Interviewer: Our target is a DUF448 domain-containing protein from an Actinomycetes bacterium: MKAVRTCIGCRSRDERDLLTRVVLAGNTVVVDSSATAPGRGAWVHPTTDCVKNAISRGGLSRSFRRSGPFDSGGLLAHITTEKVEG

The starting design is an antibody Fv: VH: QVQLQQSGPRLVRPSQTLSLTCAISGDSITNTDVFWSWIRQSPSRGLEWLGRTFYFQIWLNDYAVSVKSRITVNPDTSRNQFTLQLNSVTPEDTALYYCAREKDLKSGPLSSYFDYWGQGTLVTVSS VL: QSALTQPASVSGSPGQSITISCTGTSSDVVYGNHVNWYQQHPDKAPKVLLYEVSKRPSGVSSRFSGSKSGNTASLTISGLQAEDQADYHCSSFARKEGWVFGGGTKLTVL

How does it sit?

Designer: Every structure and outcome here is computed, not measured. Numbering runs sequentially along each chain.

VH CDR-H2 lies against a helical face, with Phe56 nestled among target Lys52, Ile55, Ser56 and Leu76. Salt bridges join VH Arg52 to target Asp49, VH Asp62 to target Lys83, and VH Asp104 to target Lys52 and Arg57. CDR-H3 reaches target Cys10, while VL Arg95 in CDR-L3 rests on target His45 and Thr47.

Interviewer: VH Gln57 leans on target Leu76, and VH Lys106 lies along target Arg57, making a backbone hydrogen bond. Is predicted binding worse or better with serine in place of Gln57 and glutamine in place of Lys106?

Designer: Worse. Both replacements only graze their partners, and the hydrogen bond disappears. The shorter side chains probably cover less surface, though either swap could be responsible.

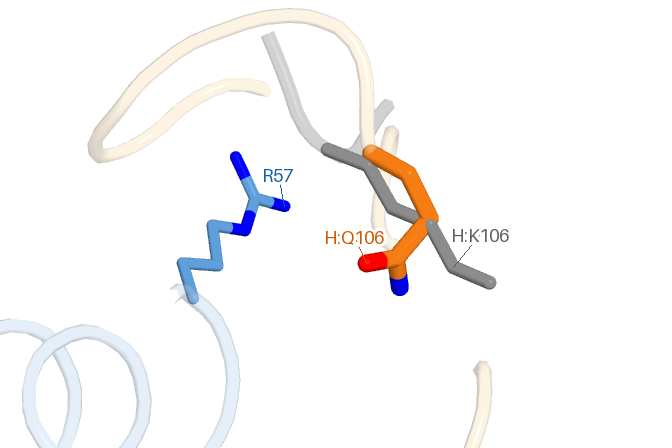
Glutamine in place of VH Lys106 near target Arg57, with the old side chain gray, the new one orange and the target blue. Only one of the repeated predictions is pictured each time, with dashes for its possible hydrogen bonds; the text follows the consensus of the predictions, so the two can differ.

Interviewer: Take valine in place of VH Gln57, which touches target Leu76, and proline in place of VH Leu110, which touches target Asp49. Does this candidate lose affinity?

Designer: Yes, a loss is predicted. Both new residues keep those contacts, but VH Pro109 slips off target Cys10. Consecutive prolines may constrain the loop awkwardly, although the valine could also contribute.

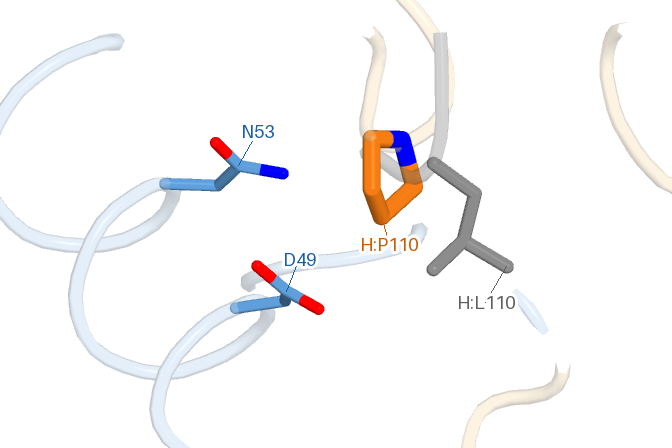
Proline in place of VH Leu110, beside target Asp49 and Asn53.

Interviewer: VH Pro109 meets target Cys10, and VH Leu110 meets target Asp49. Would arginine in place of Pro109 and proline in place of Leu110 improve on the current lead?

Designer: Yes, a predicted improvement, and both swaps carry forward. VH Arg109 hydrogen-bonds to the backbone of target Cys10, and VH Pro110 settles against target Cys10, Asp49, Cys50 and Asn53. VH Gly108 gives up its backbone bond to target Arg57. Proline's compact ring seems to fit here when it follows a more flexible residue, but neither swap can take sole credit.

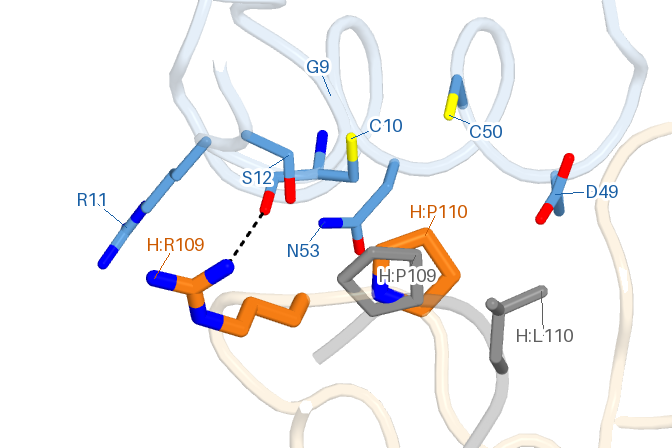
Arginine in place of VH Pro109 and proline in place of VH Leu110, near target Cys10, Asp49, Cys50 and Asn53.

Interviewer: VH Asp33 has no steady target contact, while VL Arg95 now hydrogen-bonds to target His45 and still touches Thr47. Choose a label for glycine in place of Asp33 with proline in place of Arg95: beneficial, detrimental or neutral.

Designer: Detrimental, by prediction. VL Pro95 loses target His45 and merely brushes Thr47. Proline lacks arginine's reach and hydrogen-bond donors, which may explain it, though the glycine could also loosen CDR-H1.

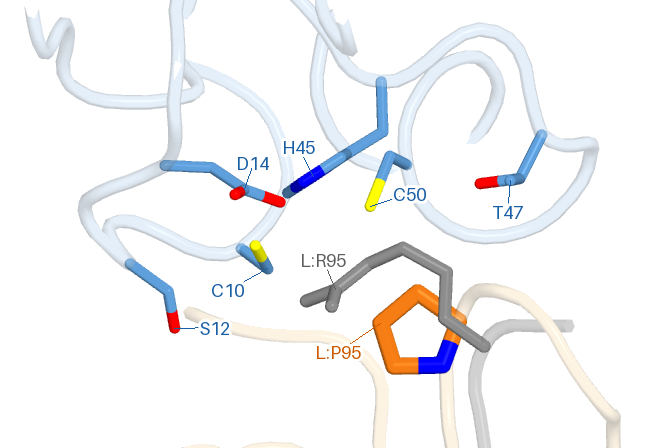
Proline in place of VL Arg95, near target His45 and Thr47.

Interviewer: In the current lead, VH Arg52 only skims target Thr48 and Asp49, and VL Arg95 engages target His45 and Thr47. Would glycine in place of Arg52 and lysine in place of Arg95 compromise the binder's hold?

Designer: Yes, the predicted hold is far weaker. No reliable bound arrangement emerges, so contacts cannot explain why. Removing the large VH side chain might destabilize CDR-H2, and lysine may not reproduce arginine's bonding despite sharing its charge.

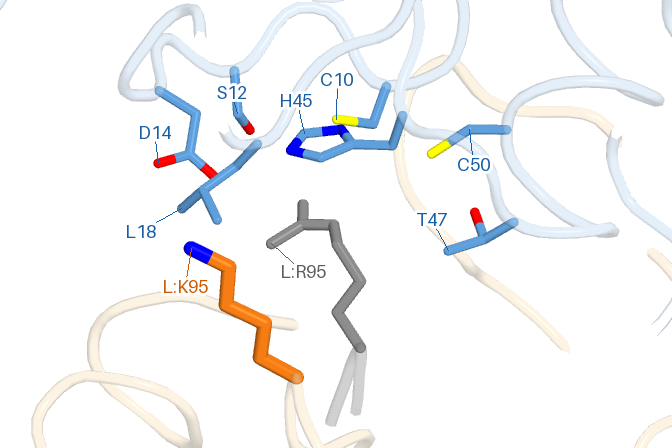
Lysine in place of VL Arg95, laid onto the earlier design's pose near target His45 and Thr47.

Interviewer: VH Thr32 makes a backbone hydrogen bond to target Lys52, and VL Lys96 has no lasting target contact. How's binding affected by glutamate in place of Thr32 and arginine in place of Lys96?

Designer: Positively, as modelled, and this becomes the current lead. VH Glu32 keeps the backbone bond, VL Arg96 just reaches target Leu18, and VL Arg95 leaves target Thr47. Those contacts hardly explain the gain. Glutamate might add longer-range attraction to target Lys52, but that is conjecture.

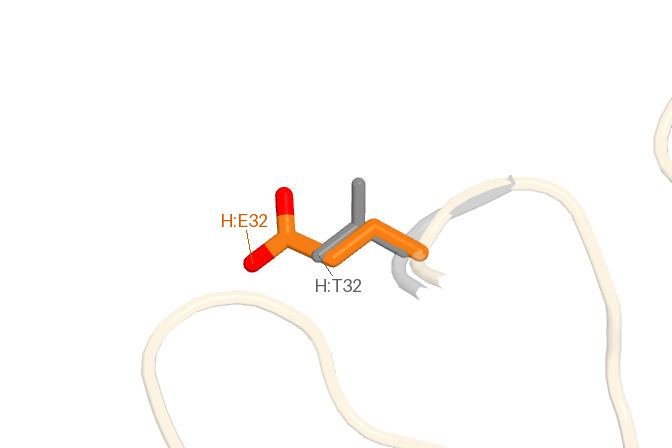
Glutamate in place of VH Thr32, with no target residue close enough to be drawn.

Interviewer: VH Ser107 lightly touches target Asn53 and Arg57, while VH Pro110 fits against target Gly9, Cys10, Asp49, Cys50 and Asn53. Is binding worse or better with proline in place of Ser107 and leucine in place of Pro110?

Designer: Far worse, in the prediction, with no trustworthy placement on the target. Proline restricts the backbone, so moving it along CDR-H3 may reshape the loop. The two effects cannot be separated.

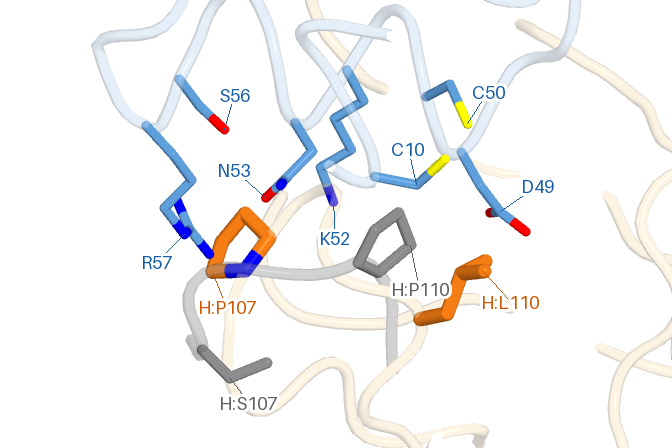
Proline in place of VH Ser107 and leucine in place of VH Pro110, laid onto the earlier pose near target Cys10, Asp49, Asn53 and Arg57.

Interviewer: VL Arg95 both rests on target His45 and hydrogen-bonds to it. Does a candidate with just isoleucine in place of Arg95 lose affinity?

Designer: Yes, computed affinity drops. Isoleucine still touches target His45, but its hydrocarbon side chain cannot hydrogen-bond. Elsewhere, VH Leu60 picks up target Ile79 and VH Pro110 loses target Gly9. The missing bond is the likeliest cause, suggesting that surface contact alone is insufficient here.

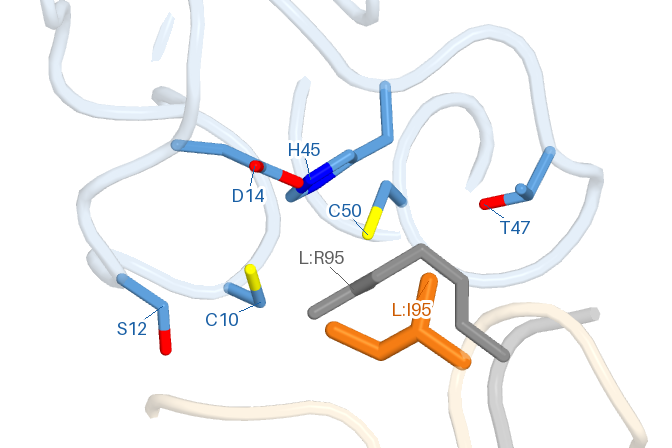
Isoleucine in place of VL Arg95, near target His45 and Thr47.

Interviewer: VL Phe93 grazes target Asp49, and VL Arg95 bonds to target His45. Would histidine in place of Phe93, together with isoleucine in place of Arg95, improve on the current lead?

Designer: No, it's predicted to be a lateral change, so the lead stays. VL His93 hydrogen-bonds to target Asp49, while VL Ile95 lies against target His45. Since the isoleucine alone fares worse, histidine appears to compensate, probably by offering the carboxylate a polar partner.

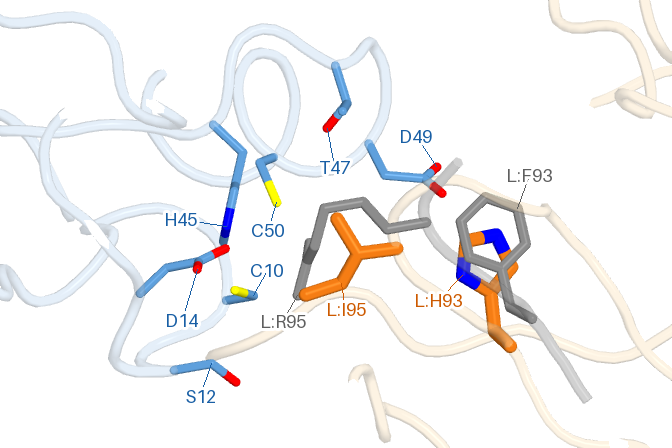
Histidine in place of VL Phe93 and isoleucine in place of VL Arg95, near target His45 and Asp49.

Interviewer: VH Asp104 forms a salt bridge with target Lys52, and VL Arg95 holds target His45. Is isoleucine in place of Asp104 with proline in place of Arg95 beneficial, detrimental or neutral?

Designer: Strongly detrimental, as computed, and the complex is too uncertain to read contacts from. Neither replacement can supply its predecessor's charge or hydrogen bonding, so the pair plausibly removes an anchor from each chain.

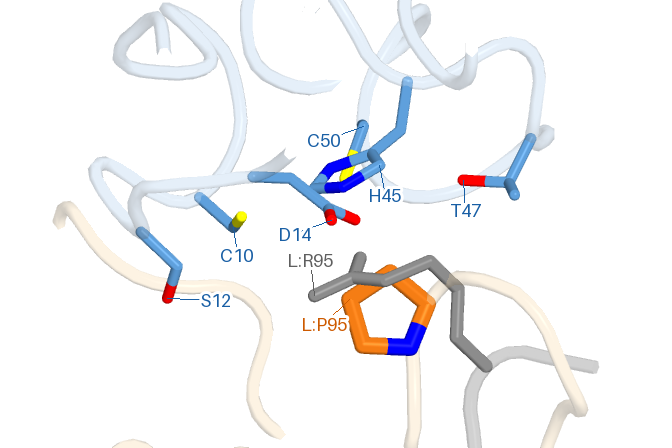
Proline in place of VL Arg95, with target Cys10, His45 and Thr47.

Interviewer: VH Phe56 sits among target Lys52, Ile55, Ser56 and Leu76, and VH Ser107 skims target Asn53 and Arg57. Would methionine in place of Phe56 and glutamate in place of Ser107 compromise the hold?

Designer: Yes, the expected loss is large, and no dependable pose results. Flexible methionine may fill that patch less well than a flat ring, or glutamate may disturb CDR-H3.

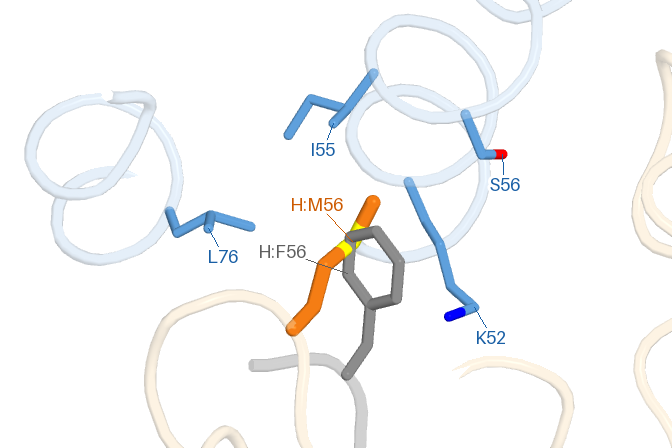
Methionine in place of VH Phe56, laid onto the earlier pose beside target Lys52, Ile55, Ser56 and Leu76.

Interviewer: VH Phe56 occupies that same patch, while VH Arg109 bonds to the backbone of target Cys10, near the similarly charged target Arg11. How's binding affected by leucine in place of Phe56 and asparagine in place of Arg109?

Designer: Very negatively, by prediction. VH Leu56 retains the patch except for target Ser56, and VH Asn109 only brushes target Cys10, Asn53 and Arg57. VH Gly108 loses its bond to target Asn53, and VH Pro110 leaves target Gly9. VH Leu60 shifts from target Thr48 to Leu76, while VL Arg95 regains target Thr47. The smaller side chains probably unsettle both VH loops, outweighing any relief from charge repulsion.

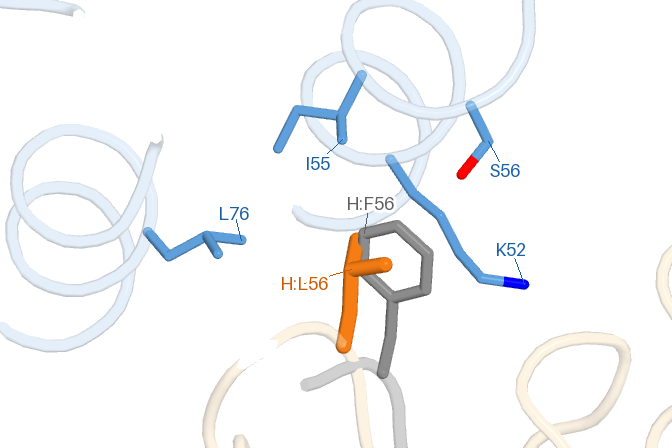
Leucine in place of VH Phe56, beside target Lys52, Ile55, Ser56 and Leu76.

Interviewer: VL Phe93 makes only glancing contact with target Asp49. Is binding worse or better with arginine in place of Phe93?

Designer: Better, as modelled, and the swap joins the current lead. VL Arg93 forms a salt bridge with target Asp49. VH Asn61 also gains a backbone bond to target Lys83, while VH Pro110 loses target Gly9. Like the histidine result, this suggests that the acidic residue favors a hydrogen-bond donor, here with a complementary charge too.

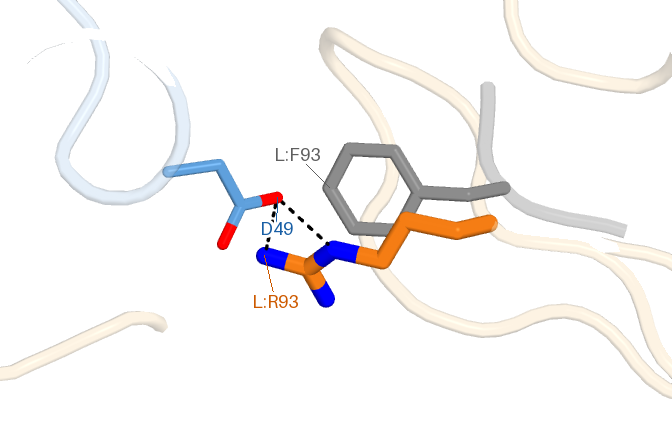
Arginine in place of VL Phe93, beside target Asp49.

Interviewer: VH Leu60 rests on target Thr48. Does the candidate with phenylalanine in place of Leu60 lose affinity?

Designer: No, predicted affinity is about the same, and the lead is unchanged. The ring keeps target Thr48 and adds Leu76 and Ile79. VL Arg93 presses against target Asp49, but VH Asn61 loses its bond to target Lys83. The gains and the loss may cancel.

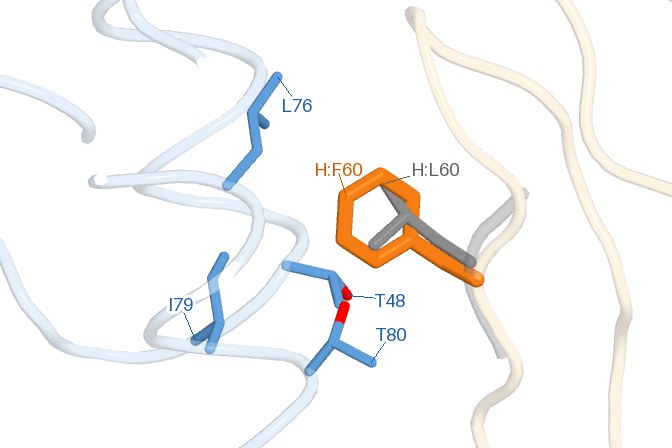
Phenylalanine in place of VH Leu60, near target Thr48, Leu76, Ile79 and Thr80.

Interviewer: VH Gly108 makes backbone hydrogen bonds to target Arg11 and Asn53. Would leucine in place of Gly108 improve on the current lead?

Designer: No, it's a sideways move in the prediction and isn't kept. Leucine retains the bond to target Asn53 and lies against Arg11 instead of bonding to it. VH Ser107 gains a backbone bond to target Asn53, so the loop seems to trade comparable interactions.

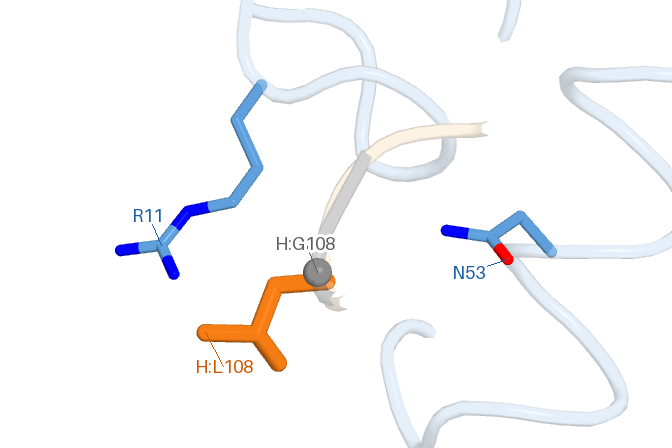
Leucine in place of VH Gly108, near target Arg11 and Asn53.

Interviewer: Which design comes out best overall?

Designer: The one carrying VH Glu32, Arg109 and Pro110 with VL Arg93 and Arg96. It is predicted to bind far better than the start, with a confidently modelled interface.

Its sequence is: VH: QVQLQQSGPRLVRPSQTLSLTCAISGDSITNEDVFWSWIRQSPSRGLEWLGRTFYFQIWLNDYAVSVKSRITVNPDTSRNQFTLQLNSVTPEDTALYYCAREKDLKSGRPSSYFDYWGQGTLVTVSS VL: QSALTQPASVSGSPGQSITISCTGTSSDVVYGNHVNWYQQHPDKAPKVLLYEVSKRPSGVSSRFSGSKSGNTASLTISGLQAEDQADYHCSSRARREGWVFGGGTKLTVL

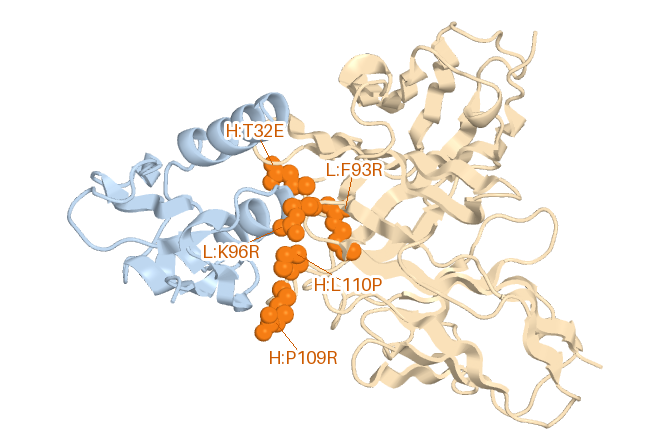
The whole final complex, with the target pale blue, the binder pale orange and side chains that differ from the start as orange spheres.

Interviewer: What does this target want from a binder?

Designer: The predictions favor a hydrophobic contact surrounded by well-matched polar partners. That means an aromatic ring at VH 56 against target Ile55 and Leu76, with acidic VH Asp104 and Asp62 facing target Lys52 and Lys83. In CDR-H3, they favor long, hydrogen-bonding Arg109 paired with compact Pro110 beside target Cys10. The clearest evidence, from single swaps, supports arginine at VL 93, joining VH Arg52 at target Asp49, and arginine at VL 95 for target His45.

Extra bulk at VH 60 or 108 is tolerated without predicted benefit. The predictions disfavor a nonpolar residue at VL 95. Less certainly, because those swaps come in pairs, they also disfavor shrinking VH Arg52 or Arg109, removing the ring of VH Phe56 or the charge of VH Asp104, and moving the CDR-H3 proline from 110 to 107.